# A nanobody against an ArnR1-like winged helix-turn-helix protein

The target is the ArnR1-like winged helix-turn-helix domain-containing protein from Candidatus Bathyarchaeota archaeon.

Target sequence: MTGKRSRLEICFDVLEKINRGVSRPTNIMYRCNLSWRPLQEILRFLMERDLIKEIRQNNHKCYVLTEKGRNVLSSLEKIMYTFYPPRKKEQYMSNLAPLIPMQYHHSV

Starting nanobody, numbered sequentially along its chain: QLQLVESGGGLVQAGGSMRLSCAASGTFDLYPAGWHRQAPGKQRELVAKILSQFIDYDDSVKGRFTISRDNTKNTVYLQMNSLKVEDTAVYYCAAPSGLFSTKLYWGQGTQVTVSS

This is the structural model for those sequences.
């Protein structure tokens, strides 16, 4: 069973891919595992907030990060890096998700 | 689910070098990744972690080990130079698979043995 990505996670994925040069909508769709309508909605959301902008390159619609978009991406990366889980001994070791066969269980 | 596979371990003489690789199946490039090690009779400890330009090392390996990442190959590396006998351990890579997830996915580990 696969979990659904949050809207924030999808936005982060799209920003990160555009930052690496994945600029055409069809390529963004593939790399971010999005269908057409969700992609269009995310791109509109990001453009409305001035995080990306649409340009035309070689007769193709492309997207690039704004300076604001690069700053937001960098901030998200720093937050995630800071929250990297602690050392193994600080993790639960004595009671591994013993609810192994349950609903939203952790096979962990 | 994220799956991680380590490789590159083995036997090496003290003062030698070795590079470990951690290949991922699944979404990996968005999230931090780390190398950990567990020596016999000791607890697993963080060796290095990386996300984008953010890199940190345990003091015991700083200057000798280098963590790096190749997102095109979905792989994280640990270059280990000037190896010491006390670096002998099973080395594990780890990563979360979601934004702000506290759950780490672990590889099976690769043995590094440094002989004097």

All structures and binding effects described here are computed rather than measured.

## CDR2 and the contacts around target Tyr81 and Tyr84

The first candidate combines Ile50Met and Phe54Leu in the binder's CDR2, and predicted binding is weaker. Ile50 only grazes target Tyr81, whereas Phe54 lies against target Glu77, Lys78 and Tyr81. Leucine may cover that helical surface less well than a ring, but the candidate has no reliable pose in which to check.

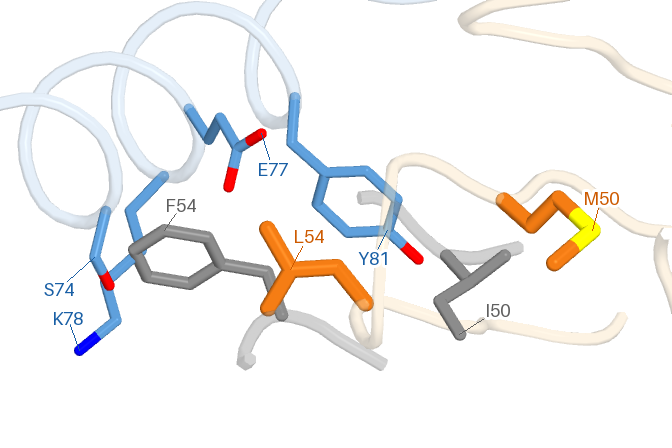
Phe54Leu and Ile50Met near target Glu77, Lys78 and Tyr81, with old side chains gray, new ones orange and target residues blue. Throughout, dashed lines are the polar contacts of just the one model drawn; the text follows the consensus of the predictions, so the two can differ.

Gln53Thr with Ala94His is predicted to diminish binding. In the working design, Gln53 brushes target Ser74 and Glu77, and the backbone of Ala94 in CDR3 hydrogen-bonds to target Tyr84. The new contacts are uncertain, though histidine could crowd that close approach.

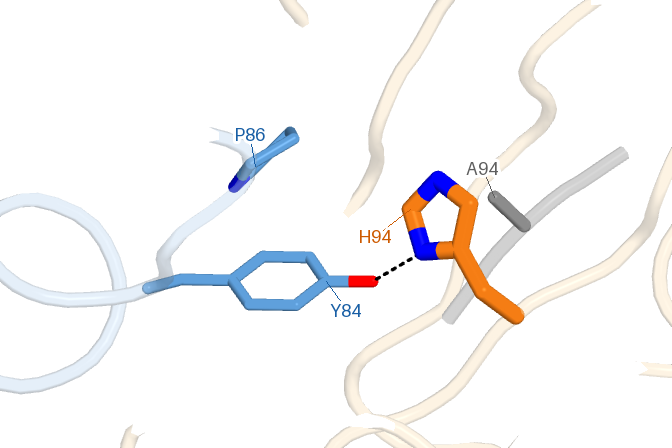
Ala94His beside target Tyr84 and Pro86.

For Gly34Lys with Leu99Ile, the predicted effect is strongly negative. Gly34 in CDR1 makes another backbone hydrogen bond to target Tyr84, while Leu99 in CDR3 rests on target Leu8, Glu9, Phe12 and Met80. No dependable pose emerges; either the added bulk of lysine or the different branching of isoleucine might spoil the fit.

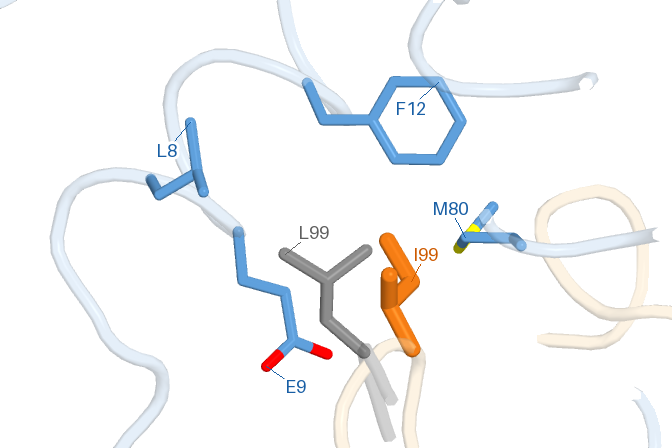
Leu99Ile laid onto the earlier design's pose, with target Leu8, Glu9, Phe12 and Met80.

## The helical surface around target Phe12 and Met80

With Leu30Phe and Pro32Leu in CDR1, the modelled interaction gets weaker. Leu30 touches target Phe12, Asp13 and Glu16, but Phe30 finds no lasting partner. Leu32 keeps proline's contacts with target Met80 and Tyr84 and adds Tyr81. The binder shifts, its Tyr31 trading target Glu9 and Met80 for Phe12 and Asp13. The new contacts apparently fail to repay those lost.

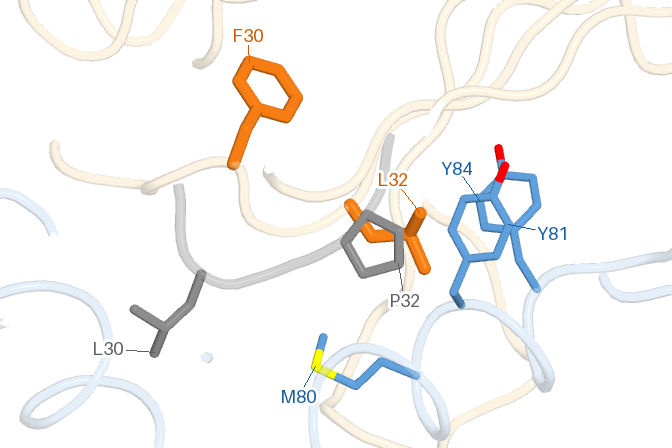
Pro32Leu and Leu30Phe, with the old binder laid onto the new pose beside target Met80, Tyr81 and Tyr84.

Asp56Glu and Phe100Tyr together leave predicted binding much weaker. The Asp56 backbone hydrogen-bonds to target Tyr81, and Phe100 sits against target Ile79, Met80 and Phe83. Burying a hydroxyl in that nonpolar patch could be costly, although the candidate cannot be placed well enough to tell.

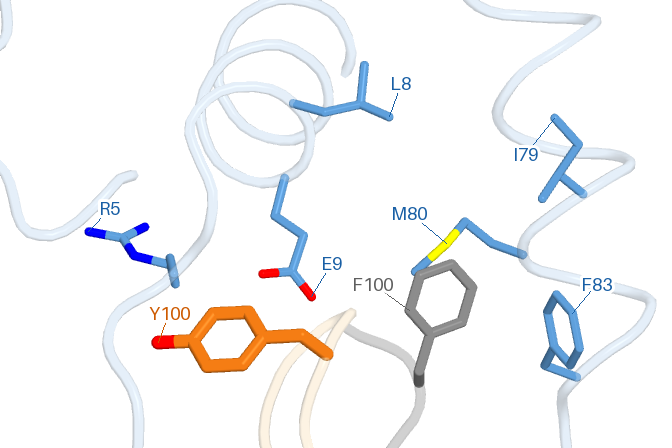
Phe100Tyr with target Ile79, Met80 and Phe83.

The predicted effect of Ile50Val with Leu99Asn is negative. Val50 loses the faint contact with target Tyr81, and Asn99 retains target Phe12 and Met80 but gives up Leu8 and Glu9. As the pose moves, binder Leu30 loses its packing and binder Tyr31 reaches target Glu16 and Glu77. A polar amide is plausibly a poor replacement for leucine on this largely hydrophobic surface.

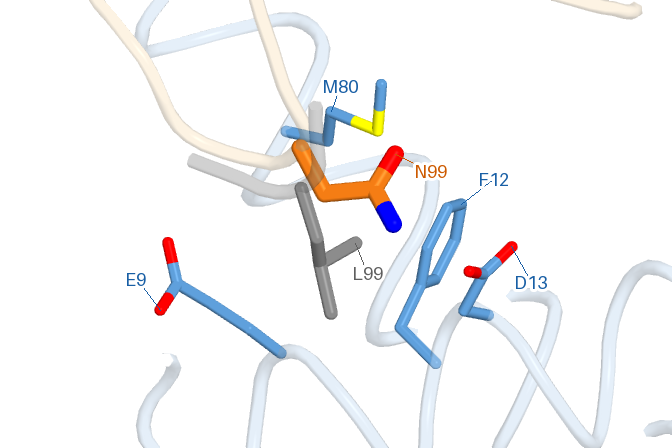
Leu99Asn, with the old binder laid onto the new pose beside target Glu9, Phe12, Asp13 and Met80.

Pairing Leu30Thr with Leu51Phe greatly reduces predicted binding. Leu30 lies on target Phe12, Asp13 and Glu16, and Leu51 on target Glu77, Met80 and Tyr81. Threonine offers less nonpolar surface and phenylalanine needs more room, but without a trustworthy pose the cause stays open.

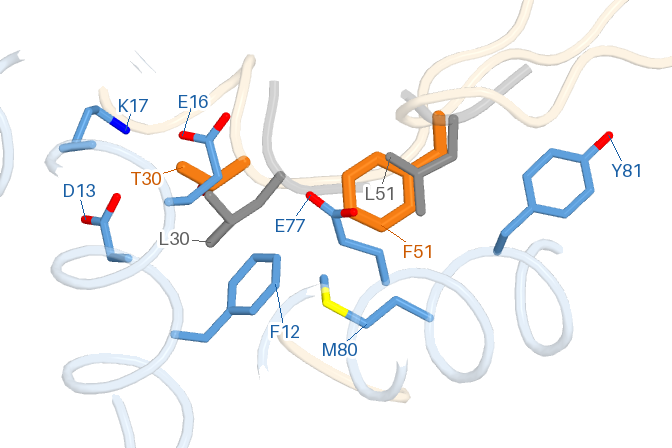
Leu30Thr and Leu51Phe among target Phe12, Asp13, Glu16, Glu77, Met80 and Tyr81.

## The target's Tyr84 loop and neighbouring helices

Ile55Phe with Pro96Ile is predicted to boost binding greatly, and this candidate becomes the working design. Where Ile55 only skims target Tyr81, Phe55 hydrogen-bonds to it through the backbone. Ile96 keeps proline's contact with target Tyr84 and extends to Pro86, while binder Gln53 gains a hydrogen bond to target Ser74. Isoleucine may suit the loop by adding nonpolar reach and freeing the CDR3 backbone, but this pair alone cannot apportion the gain.

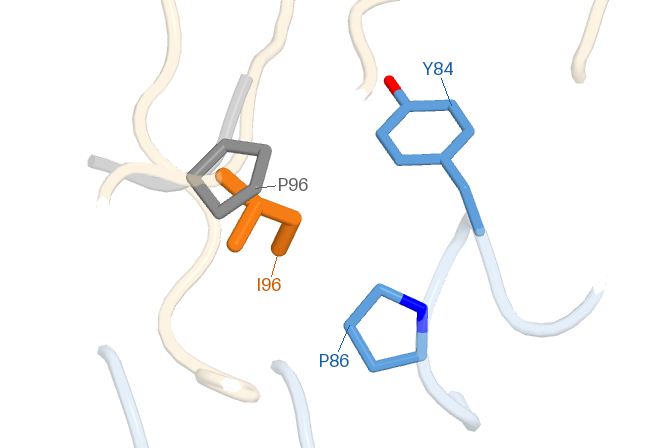
Pro96Ile beside target Tyr84 and Pro86.

On this new background, Ala94Ser and Leu99His make the modelled interaction much weaker. Ala94 supplies a backbone hydrogen bond to target Tyr84, and Leu99 meets target Leu8, Glu9 and Met80. Both substitutions add polarity where shedding water may be costly, though their contacts cannot be assigned with confidence.

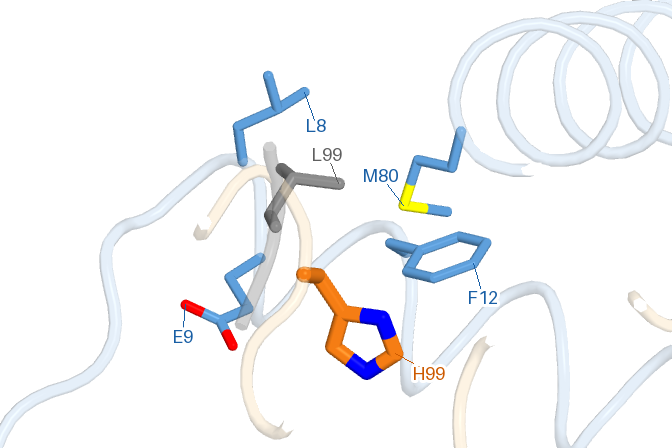
Leu99His laid onto the earlier design's pose, with target Leu8, Glu9, Phe12 and Met80.

When Leu30Phe accompanies Phe54Tyr, predicted binding is reduced. Phe30 keeps target Glu16 but loses Phe12 and Asp13. Tyr54 preserves the ring's packing and hydrogen-bonds to target Ser74, while binder Gln53 loses its bond to that serine. The hydroxyl thus seems only to exchange one bond for another, leaving the loss in CDR1 uncompensated.

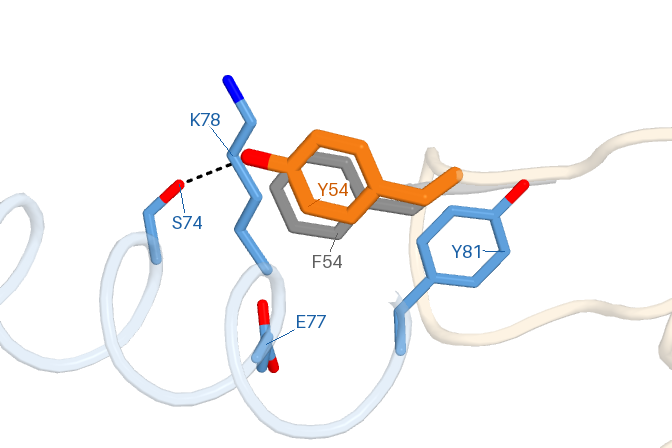
Phe54Tyr with target Ser74, Glu77, Lys78 and Tyr81.

Phe55Ile with Leu99Phe leaves predicted binding essentially unchanged, and neither is carried forward. Restoring Ile55 removes the backbone bond to target Tyr81, while Phe99 keeps leucine's contacts and adds target Phe12. This hints that Ile96 matters more than Phe55 in the earlier gain, although a benefit from Phe99 could be masking a loss.

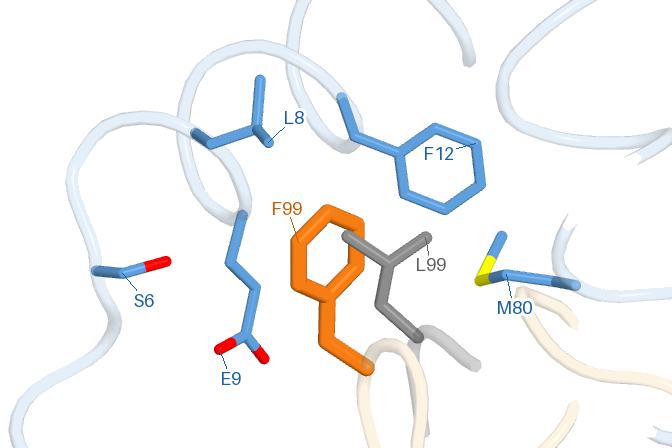
Leu99Phe among target Leu8, Glu9, Phe12 and Met80.

## CDR1 at target Asp13 and CDR2 at target Glu77

With Thr27Asn and Leu30Ile, predicted binding is stronger, and both join the working design. Thr27 has no stable partner, whereas Asn27 hydrogen-bonds to target Asp13 and the backbone of target Arg31. Ile30 keeps leucine's contacts with target Phe12, Asp13 and Glu16. An amide can both donate and accept hydrogen bonds, which may suit this polar edge, but the two substitutions are not tested separately.

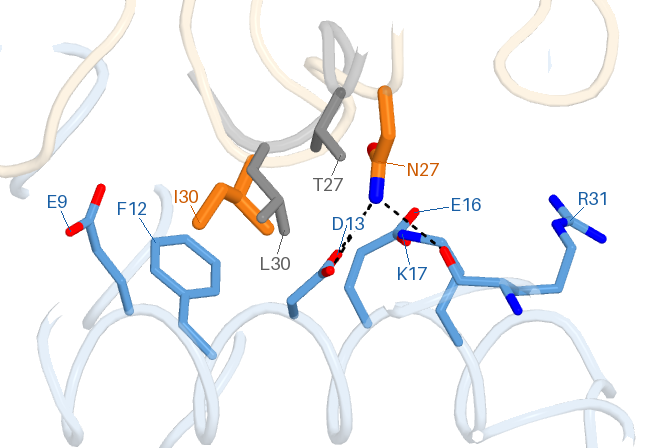
Leu30Ile and Thr27Asn, with the old binder laid onto the new pose beside target Phe12, Asp13, Glu16 and Arg31.

Leu51Phe with Phe54Leu has a negative predicted effect. Phe51 adds target Phe12 to leucine's contacts, but Leu54 loses target Glu77, and binder Gln53 no longer bonds to target Ser74. A ring at position 51 apparently does not make up for removing one at 54.

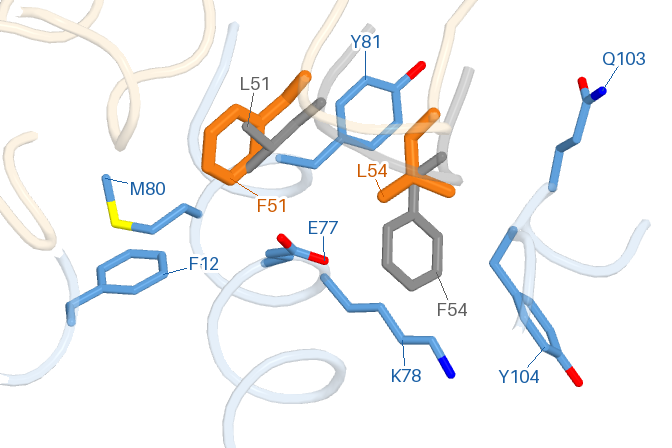
Phe54Leu and Leu51Phe near target Phe12, Glu77, Lys78, Met80 and Tyr81.

Predicted binding is far weaker with Phe54Ser and Leu99Pro. Serine is probably too small to span target Glu77, Lys78 and Tyr81 as Phe54 does. Leu99 now touches target Leu8, Glu9, Phe12 and Met80 and makes a backbone hydrogen bond to that glutamate, which proline, rigid and lacking an amide hydrogen, might disrupt. There is no credible pose to confirm either idea.

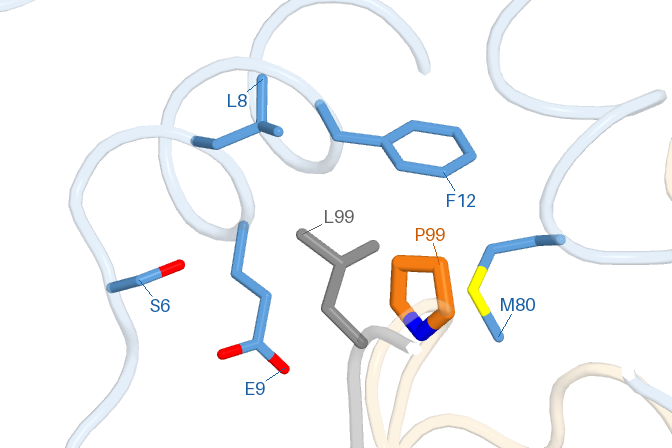
Leu99Pro laid onto the earlier design's pose, with target Leu8, Glu9, Phe12 and Met80.

Ala33Trp and Phe54Trp are predicted to diminish binding sharply. The contacts do not explain this: binder residue 33 still only grazes target Tyr84, and Trp54 still meets target Glu77, Lys78 and Tyr81. Strain from the bulky indole rings is one possibility.

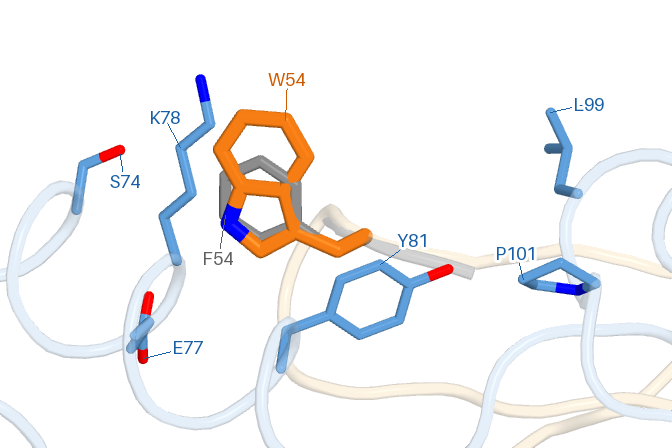
Phe54Trp with target Ser74, Glu77, Lys78 and Tyr81.

## CDR3 and CDR1 along the target helix from Leu8 to Lys17

The modelled interaction gets weaker with Leu99Val and Leu104Phe. Phe104 lies on target Tyr84 and Pro85 as leucine does. The pose shifts, however, and Val99 touches only target Glu9 and Met80, losing Leu8, Phe12 and the backbone hydrogen bond. Valine may be too short to fill this site.

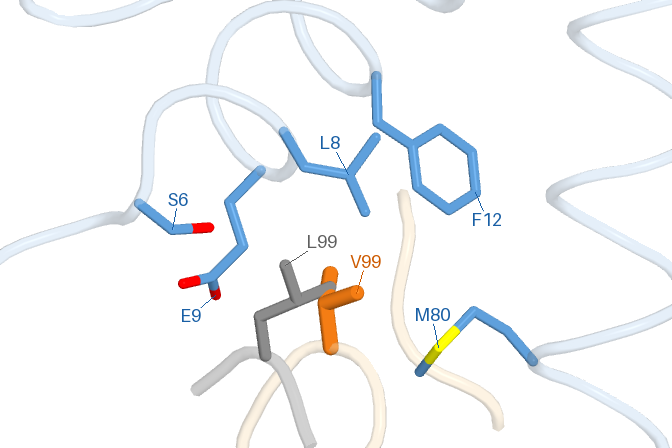
Leu99Val among target Leu8, Glu9, Phe12 and Met80.

For Asp29Thr with Ile30Met, predicted binding is greatly reduced. Asp29 forms a salt bridge with target Lys17, despite lying near the target's acidic Asp13 and Glu16; Thr29 offers that lysine only a hydrogen bond. Met30 keeps target Glu16 but loses Phe12 and Asp13, and binder Tyr31 loses its bond to target Glu9. These losses seem to outweigh any relief of charge repulsion.

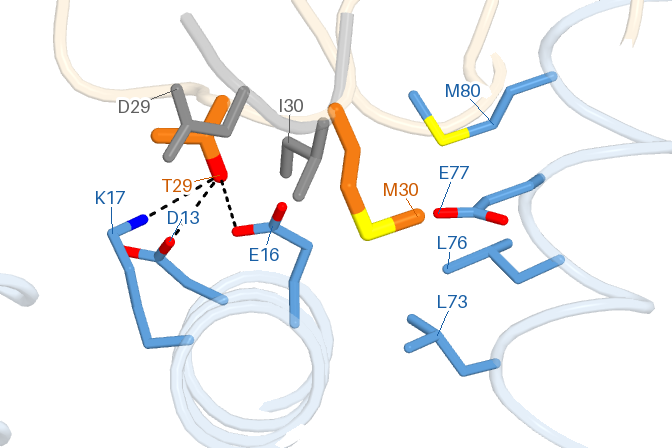
Ile30Met and Asp29Thr near target Asp13, Glu16 and Lys17.

## The interface as a whole

The best design carries Thr27Asn, Leu30Ile, Ile55Phe and Pro96Ile. Its predicted binding is much stronger than that of the starting nanobody, and its interface is modelled with moderate confidence.

Final sequence: QLQLVESGGGLVQAGGSMRLSCAASGNFDIYPAGWHRQAPGKQRELVAKILSQFFDYDDSVKGRFTISRDNTKNTVYLQMNSLKVEDTAVYYCAAISGLFSTKLYWGQGTQVTVSS

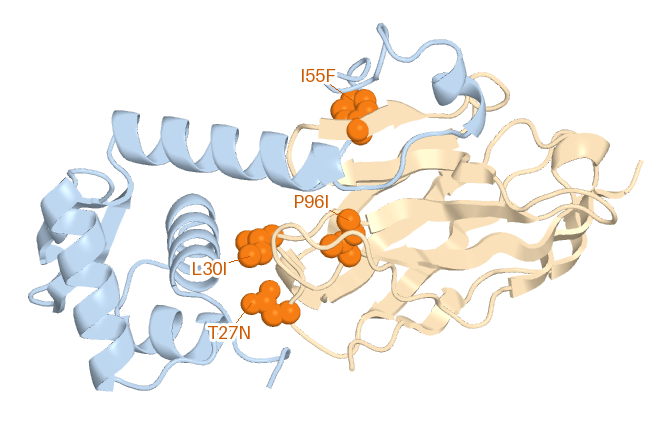
The whole final complex, with the target pale blue, the binder pale orange and side chains that differ from the start as orange spheres.

Because substitutions come in pairs, preferences at single positions are inferences. Across the target's helices, the predictions favor well-fitted hydrophobic side chains on the binder: leucine at 51 against target Met80 and Tyr81, phenylalanine at 54 across target Glu77, Lys78 and Tyr81, and phenylalanine at 100 on target Ile79, Met80 and Phe83. Binder position 99 appears to need leucine or phenylalanine, large enough to reach both target Leu8 and Met80, while isoleucine or leucine at 30 maintains contact with target Phe12.

Around target Tyr84, they favor nonpolar contact from binder Ile96 and Leu104, a hydrogen bond from framework His36, and small binder residues at 33, 34 and 94. Phe55 bonds to target Tyr81 through its backbone, and its ring may be dispensable. At the polar margins, they favor Asn27 facing target Asp13, Asp29 paired with target Lys17, and intact hydrogen bonds from binder Tyr31 and Gln53 to target Glu9 and Ser74.

The predictions argue against polar residues, beta-branched residues or proline at binder position 99, smaller or larger replacements for Phe54, phenylalanine, methionine or threonine at 30, a ring at 51, a hydroxyl at 100, and added bulk where the binder's backbone approaches target Tyr84.